Nanobody changes against a Mesorhizobium EthD domain protein

The target was an EthD domain-containing protein from Mesorhizobium sp. 131-2-1, possibly a single domain of it. The site combined a helical surface, neighbouring strands and an acidic loop. The binder was a 123-residue nanobody, numbered sequentially rather than by an antibody scheme. All structures were modelled, and each change's effect on binding was judged by computation, not measured.

Target sequence: MAKMLVIYKTPADPEAFDRHYFEVHVPLAKKLPGLRRYDISRRPIIKRSAGEMPYLVGTLYFDSLADMQSAFATEIGIACAADRRILAPGDDDLTMLLFDVDEV

Starting nanobody: QVQLQESGGGLVQAGGSLRLTCALSERIDSMYLVGWFRQPPGKEREFVASLLWKTGFTHYTDSVKGRFTISRDNAENTLYLQMNSLKTEDTAVYYCAAGSVLSFLNLRTIEYWGQGTQVTVSS

Initially, the binder's CDR2 residues Leu52, Phe57 and His59 lay along the target's helical surface between Ala73 and Ala82. In CDR3, Val101 met the target's Phe72 and Ala73, and Leu102 its Met68, Gln69, Phe72 and Leu98. Binder residues 104, 105 and 107 made backbone hydrogen bonds to the target's Arg85, Arg84 and Asp91, respectively. This design was the first running best.

Trial 1 was p.Val34Thr + p.Leu52Val + p.Val101Ile: a far worse binder, by prediction. Leu52 in CDR2 and Val101 had both touched the target's Ala73, while Val34 in CDR1 had no steady contact. Shortening one side chain and lengthening the other may have spoiled the fit, but the variant had no reliable placement to show it.

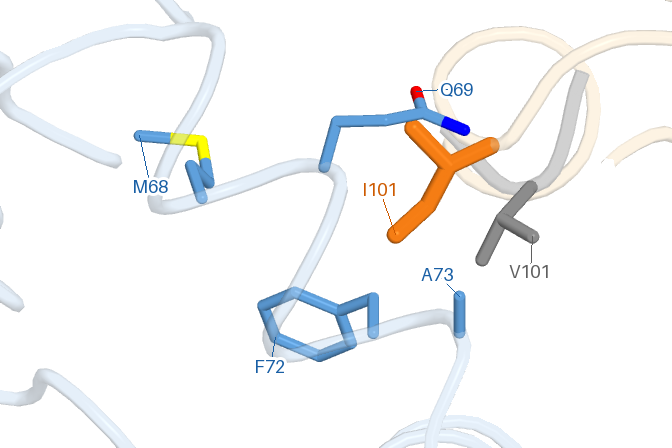
The p.Val101Ile change, overlaid on the earlier pose, with the old side chain gray, the new one orange and target residues including Phe72 and Ala73 blue. Each close-up shows one of several predicted models, with close polar atoms joined by dashes; only those that persist from model to model count as bonds in the text.

When trial 2 applied p.Val101Ile + p.Leu102Phe + p.Thr109Glu, predicted binding fell sharply. The first two changes added bulk beside the target's Phe72, and the third put an acid at a CDR3 position without steady contacts. No dependable complex emerged to separate their effects.

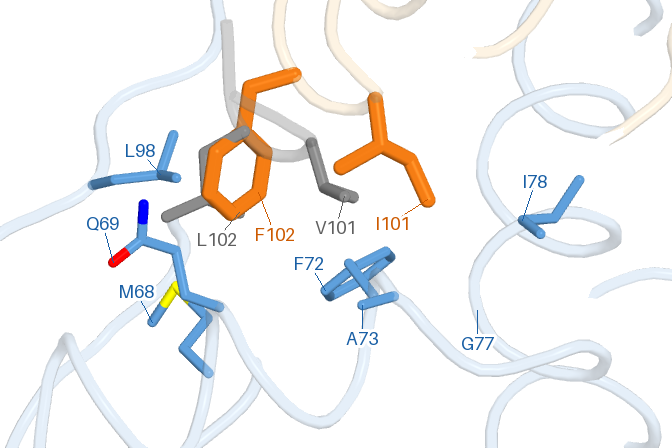
The p.Val101Ile and p.Leu102Phe changes near target Met68, Gln69, Phe72 and Leu98.

Due to p.Trp53Glu + p.Val101Ile in trial 3, the modelled interaction was badly undermined, leaving no trustworthy pose. Trp53 in CDR2 had made no steady target contact. Ile101 was common to these three setbacks, suggesting little room by the target's Phe72 and Ala73, though it was never tested alone.

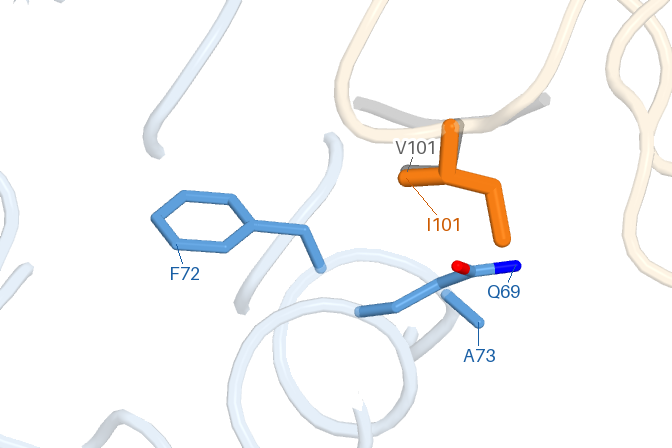
The p.Val101Ile change beside target Gln69, Phe72 and Ala73.

Trial 4 was p.Phe57Val + p.Leu102Phe + p.Leu105Phe: a better predicted binder. Phe102 kept the leucine's contacts and also reached the target's strand residue Met4. Phe105 exchanged contacts with the target's Arg84 and Met96 for Ile78, Ala81 and Ala82, while Val57 kept Glu75 but left Ile78. Broad rings plausibly covered these largely nonpolar surfaces better, although no single change could be credited.

Elsewhere, the binder's Met31 reached the target's Gln69, Val101 moved from Ala73 to Ile78, and Asn106 gained a hydrogen bond to the Asp91 backbone, while Phe104 lost its bond to Arg85. This variant became the running best.

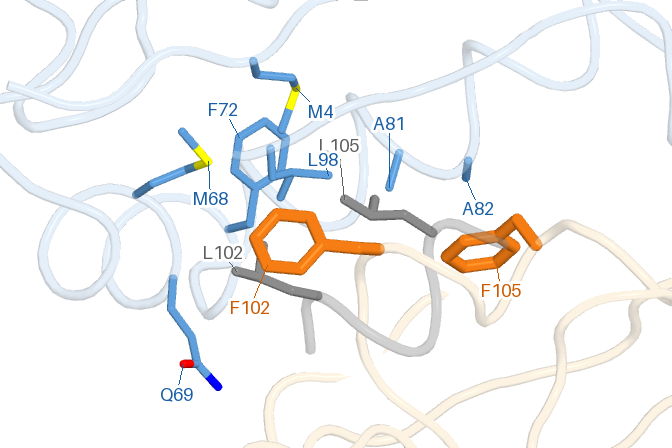
The p.Leu102Phe and p.Leu105Phe changes with target Met4, Phe72, Ala81, Ala82 and Leu98.

With p.Phe102His + p.Leu107Glu applied in trial 5, computed binding dropped steeply, and the binder found no convincing position. Histidine probably suited the target's greasy Met4, Met68, Phe72 and Leu98 poorly. Glutamate may also have been repelled by the target's Asp91, to which the Leu107 backbone had bonded.

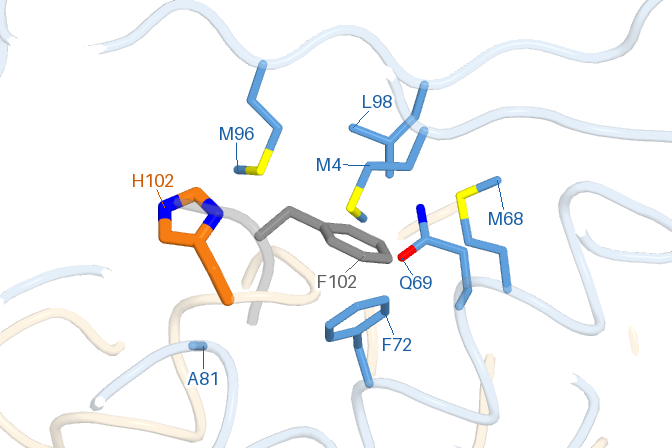
The p.Phe102His change among target Met4, Met68, Phe72 and Leu98.

Through p.Leu33Ile + p.His59Asn + p.Phe105Trp in trial 6, the predicted interaction was greatly weakened. All three original residues, including Leu33 in CDR1, had rested against the target's Ile78. Reshaping them together may have disrupted that shared contact, but the resulting geometry was uncertain.

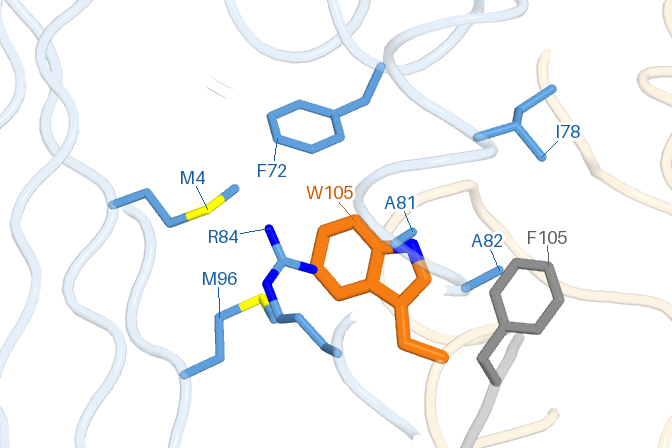
The p.Phe105Trp change, overlaid on the earlier pose, near target Ile78, Ala81 and Ala82.

Trial 7 was p.Leu52Ala + p.His59Glu + p.Phe102Tyr: a much poorer binder in the model, with no settled pose. Alanine shortened the side chain that had reached the target's Ala73, and glutamate put charge against its nonpolar Ile78, Ala79 and Ala82. Either could have cost more than the hydroxyl added at binder position 102.

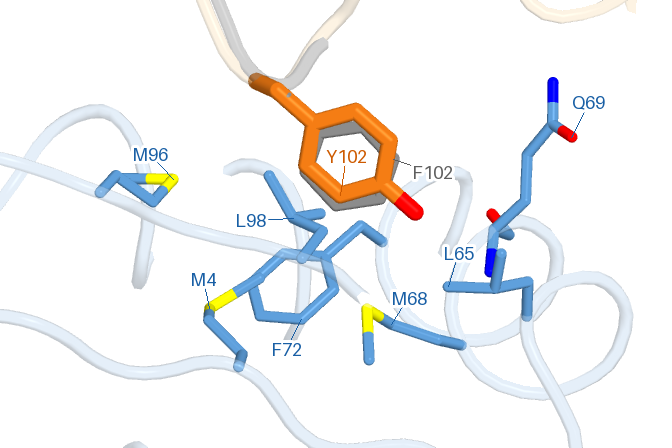
The p.Phe102Tyr change near target Met4, Gln69, Phe72 and Leu98.

When trial 8 introduced p.Leu33Tyr + p.Phe102Arg + p.Phe105Leu, expected binding went far down. Arginine brought charge to the target's hydrophobic patch around Phe72, a likely penalty. The other changes enlarged one partner of the target's Ile78 and removed the ring from another. No reliable arrangement remained.

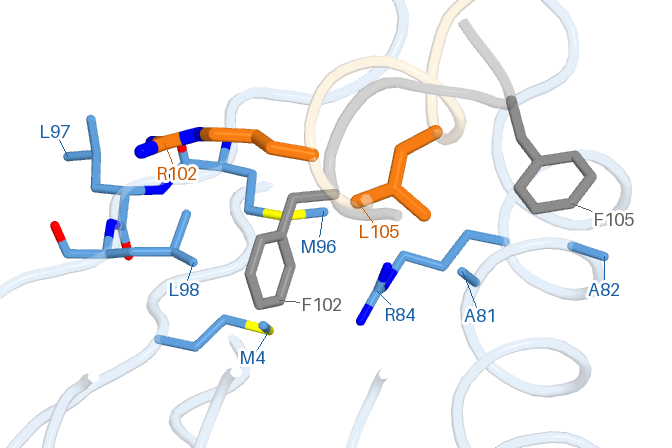
The p.Phe102Arg and p.Phe105Leu changes, overlaid on the earlier pose, near target Met4, Ala81, Met96 and Leu98.

Due to p.Val101Leu + p.Phe105Met + p.Leu107Phe in trial 9, the computed interaction was severely undermined, and the binder could not be placed with confidence. All three stayed hydrophobic, so shape probably mattered. Leucine may have crowded the target's Phe72 and Ile78, while methionine offered no flat face to Ala81 and Ala82.

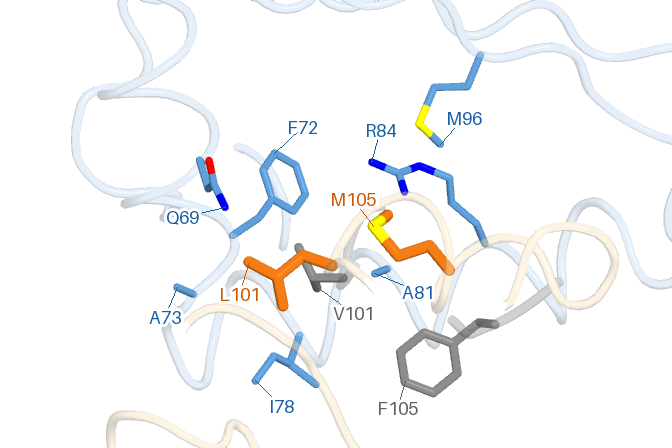
The p.Val101Leu and p.Phe105Met changes, overlaid on the earlier pose, near target Phe72, Ile78 and Ala81.

Trial 10 was p.Val101Leu + p.Phe102Val + p.Asn106Asp: a far weaker predicted binder, lacking a credible pose. Valine was probably too short to span the target patch that Phe102 had covered. Aspartate removed the side-chain hydrogen-bond donor at binder position 106 and set an acid beside the target's Asp91.

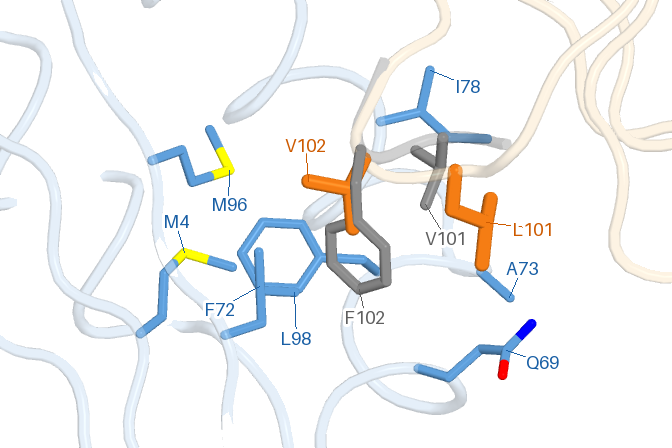
The p.Val101Leu and p.Phe102Val changes, overlaid on the earlier pose, near target Met4, Phe72, Ile78 and Leu98.

With p.Phe102Tyr + p.Arg108Ser applied in trial 11, predicted binding stayed about flat. Tyr102 left the target's Met68 but reached Met96 and hydrogen-bonded to the Gln69 backbone. In CDR3, Ser108 traded arginine's salt bridge with the target's Asp92 for a hydrogen bond to Asp91, and binder residues 106 and 107 lost their Asp91 contacts. Gains and losses may have cancelled, and the running best stood.

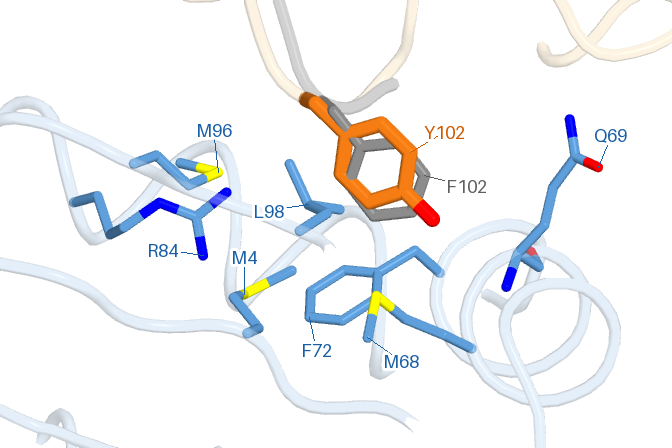
The p.Phe102Tyr change with target Met4, Gln69, Phe72, Met96 and Leu98.

Through p.Val57Ala + p.Phe102Tyr + p.Leu107Gly in trial 12, the modelled interaction was heavily eroded, with no clear binding mode. Since Tyr102 had just been tolerated, suspicion fell on its companions. Alanine trimmed the side chain touching the target's Glu75, and glycine may have loosened the backbone that bonded to Asp91.

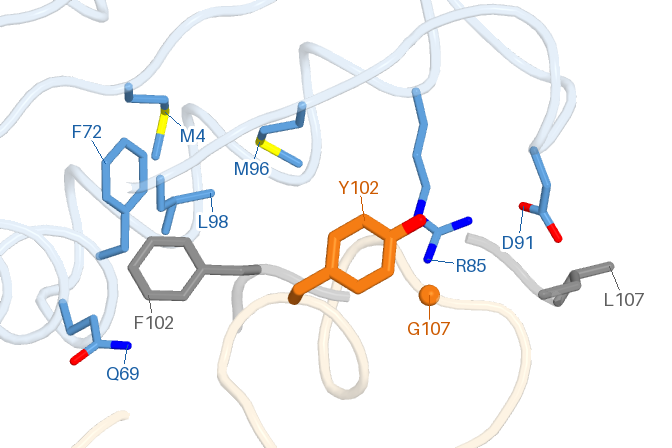
The p.Phe102Tyr and p.Leu107Gly changes near target Phe72, Arg85, Asp91 and Leu98.

Trial 13 was p.His59Val + p.Arg108Lys: a worse binder, as computed. Lys108 preserved both the contact with the target's Asp91 and the salt bridge to Asp92. Val59 kept the target's Ile78 but lost Ala79 and Ala82, making reduced coverage of the helix the likelier cause.

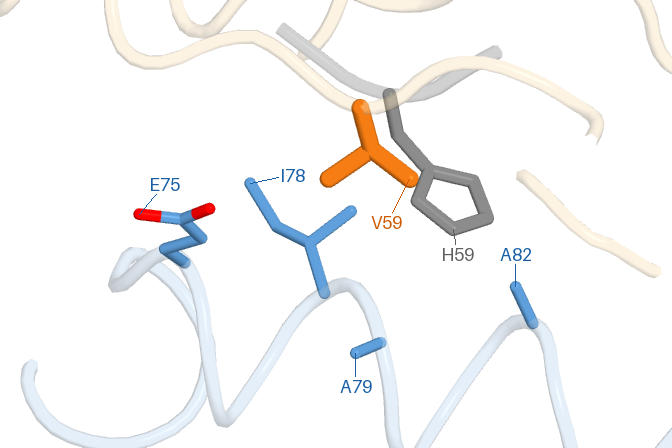
The p.His59Val change beside target Ile78, Ala79 and Ala82.

When trial 14 applied p.Phe105Gly + p.Asn106Gln + p.Leu107Tyr, predicted binding plunged. Glycine removed the ring covering the target's Ile78, Ala81 and Ala82, and the other changes lengthened residues that had bonded to Asp91. This CDR3 stretch may have lost its fit, though no dependable structure confirmed that.

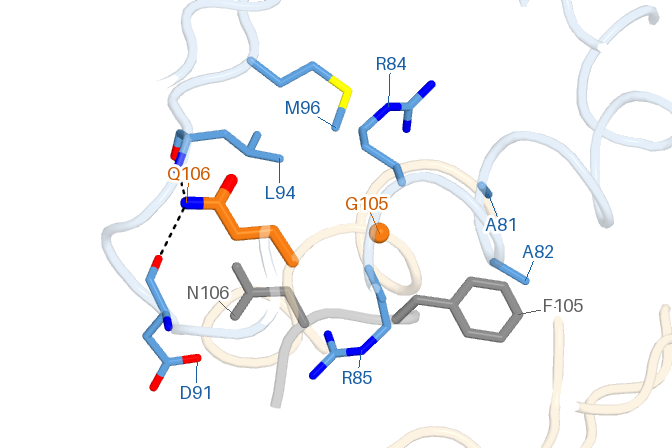
The p.Phe105Gly and p.Asn106Gln changes near target Ala81, Ala82, Arg85 and Asp91.

Due to p.Leu33Ile + p.Phe105His + p.Arg108Thr in trial 15, the expected interaction was much impaired, and its geometry was unresolved. Threonine could not form a salt bridge with the target's Asp92, but neither could the tolerated serine. Altered packing around the target's Ile78, particularly from the more polar His105, was a likelier explanation.

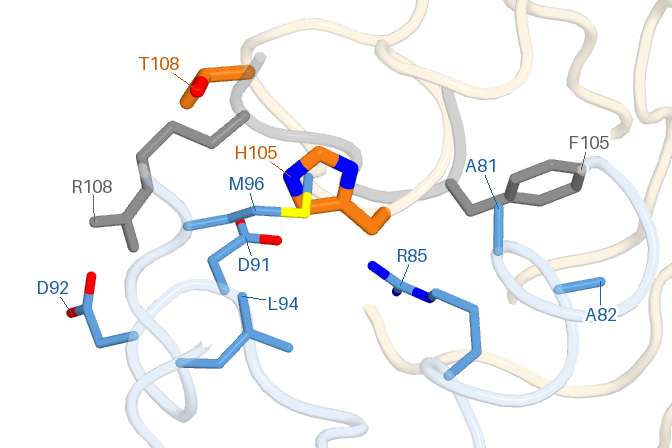
The p.Phe105His and p.Arg108Thr changes near target Ala81, Ala82, Asp91 and Asp92.

Trial 16 was p.Thr55Asn + p.Phe102Trp + p.Thr109Arg: a stronger binder, by prediction. Trp102 retained all of phenylalanine's partners and added the target's Met96, consistent with a broad hydrophobic patch. Asn55 in CDR2 hydrogen-bonded to the target's Ala73 backbone, where threonine had made no steady contact, and Arg109 only grazed Asp91 and Asp92. The binder's Leu107 also met the target's Arg85, while Val101 left Ile78. All three changes were carried into the new running best, their shares unknown.

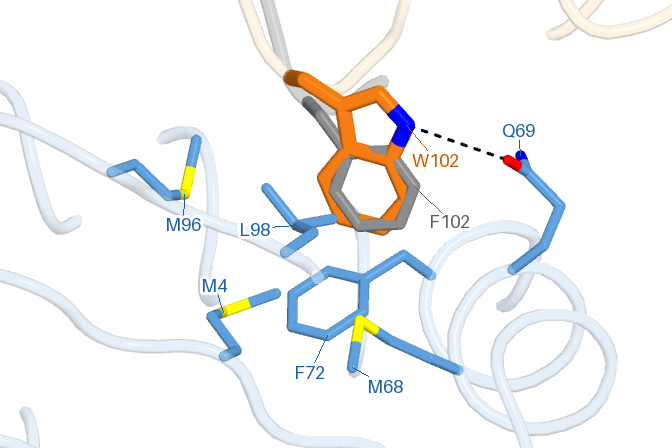
The p.Phe102Trp change among target Met4, Met68, Gln69, Phe72, Met96 and Leu98.

With p.Leu33Ile + p.Phe105His + p.Leu107Tyr applied in trial 17, computed binding fell a long way, and no firm pose was found. The first two changes again disturbed partners of the target's Ile78, as in trial 15, while tyrosine added bulk beside its Arg85.

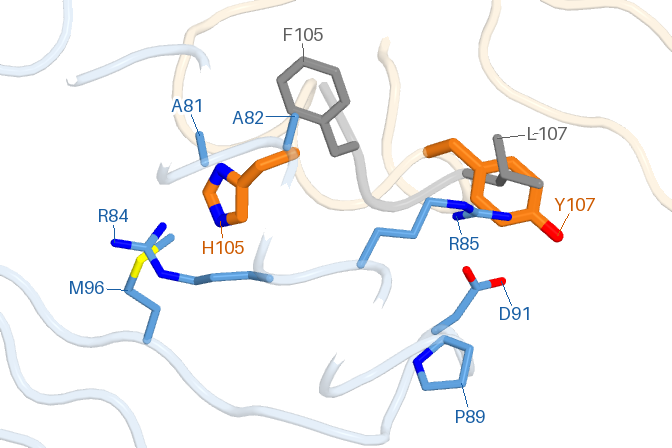
The p.Phe105His and p.Leu107Tyr changes, overlaid on the earlier pose, near target Ala81, Ala82 and Arg85.

Through p.Leu107Phe + p.Arg108Trp in trial 18, the predicted interaction was strongly undermined. Phe107 still touched the target's Arg85, but Trp108 lost arginine's hold on Asp91 and Asp92. The binder's Asn106 also left the target's Asp91, and Trp102 left Gln69. Unlike serine or lysine, the bulky indole apparently could not engage the acidic loop.

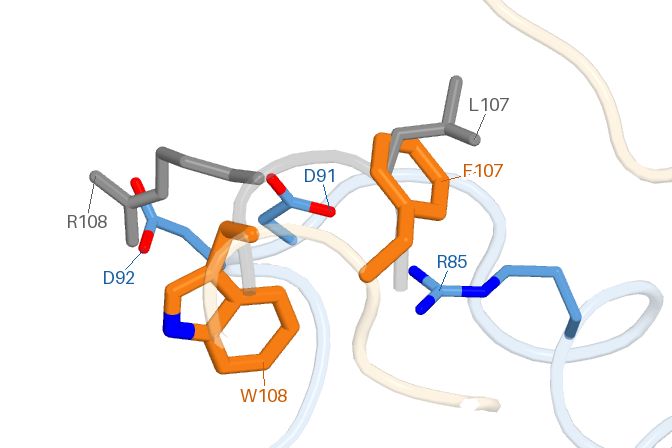
The p.Leu107Phe and p.Arg108Trp changes near target Arg85, Asp91 and Asp92.

Trial 19 was p.Leu107Pro + p.Arg109Tyr: a better binder in the model. Tyr109 replaced arginine's glancing contact with hydrogen bonds to the target's Asp92 and the Asp91 backbone. Pro107 only brushed the target's Arg85, but Asn106 now lay against that residue and hydrogen-bonded to it, giving up its packing with Asp91. The binder's Leu52 also reached the target's Ile78. Proline may have stiffened CDR3 helpfully, though the changes were not separated. Both were kept.

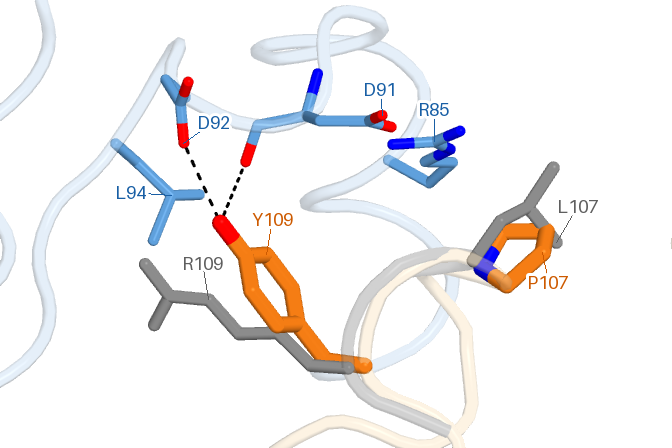
The p.Leu107Pro and p.Arg109Tyr changes with target Arg85, Asp91 and Asp92.

That variant was the overall best, differing from the start by p.Thr55Asn + p.Phe57Val + p.Leu102Trp + p.Leu105Phe + p.Leu107Pro + p.Thr109Tyr. It was predicted to bind far better than the starting nanobody, with moderate confidence in its interface.

Final nanobody: QVQLQESGGGLVQAGGSLRLTCALSERIDSMYLVGWFRQPPGKEREFVASLLWKNGVTHYTDSVKGRFTISRDNAENTLYLQMNSLKTEDTAVYYCAAGSVWSFFNPRYIEYWGQGTQVTVSS

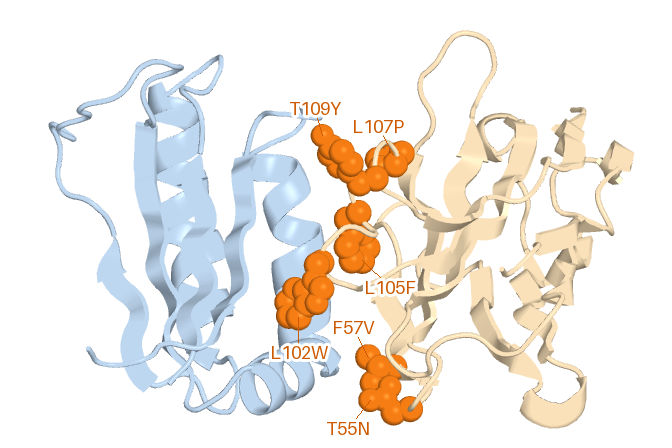
The final complex, with the target pale blue, the binder pale orange and side chains differing from the start as orange spheres.

The predictions favored a large aromatic at binder position 102, with tryptophan spanning the target's Met4, Met68, Gln69, Phe72, Met96 and Leu98. They favored Phe105 against the target's Ile78, Ala81 and Ala82, with the binder's Leu33, Leu52, Val57 and His59 surrounding Ile78. At the edges they favored hydrogen-bonding side chains: Asn55 for the target's Ala73 backbone, Asn106 for Arg85 and the Asp91 backbone, and Tyr109 for Asp91 and Asp92. Proline suited binder position 107, and Arg108 stayed against the target's Asp91, although its salt bridge appeared dispensable.

The predictions disfavored variants that enlarged the binder's Val101, replaced Phe105 or His59, put valine, histidine or arginine at 102, placed aromatics at 107 or 108, or brought acids near the target's Asp91 and Asp92. Because every trial combined changes, these preferences remained inferences rather than isolated effects.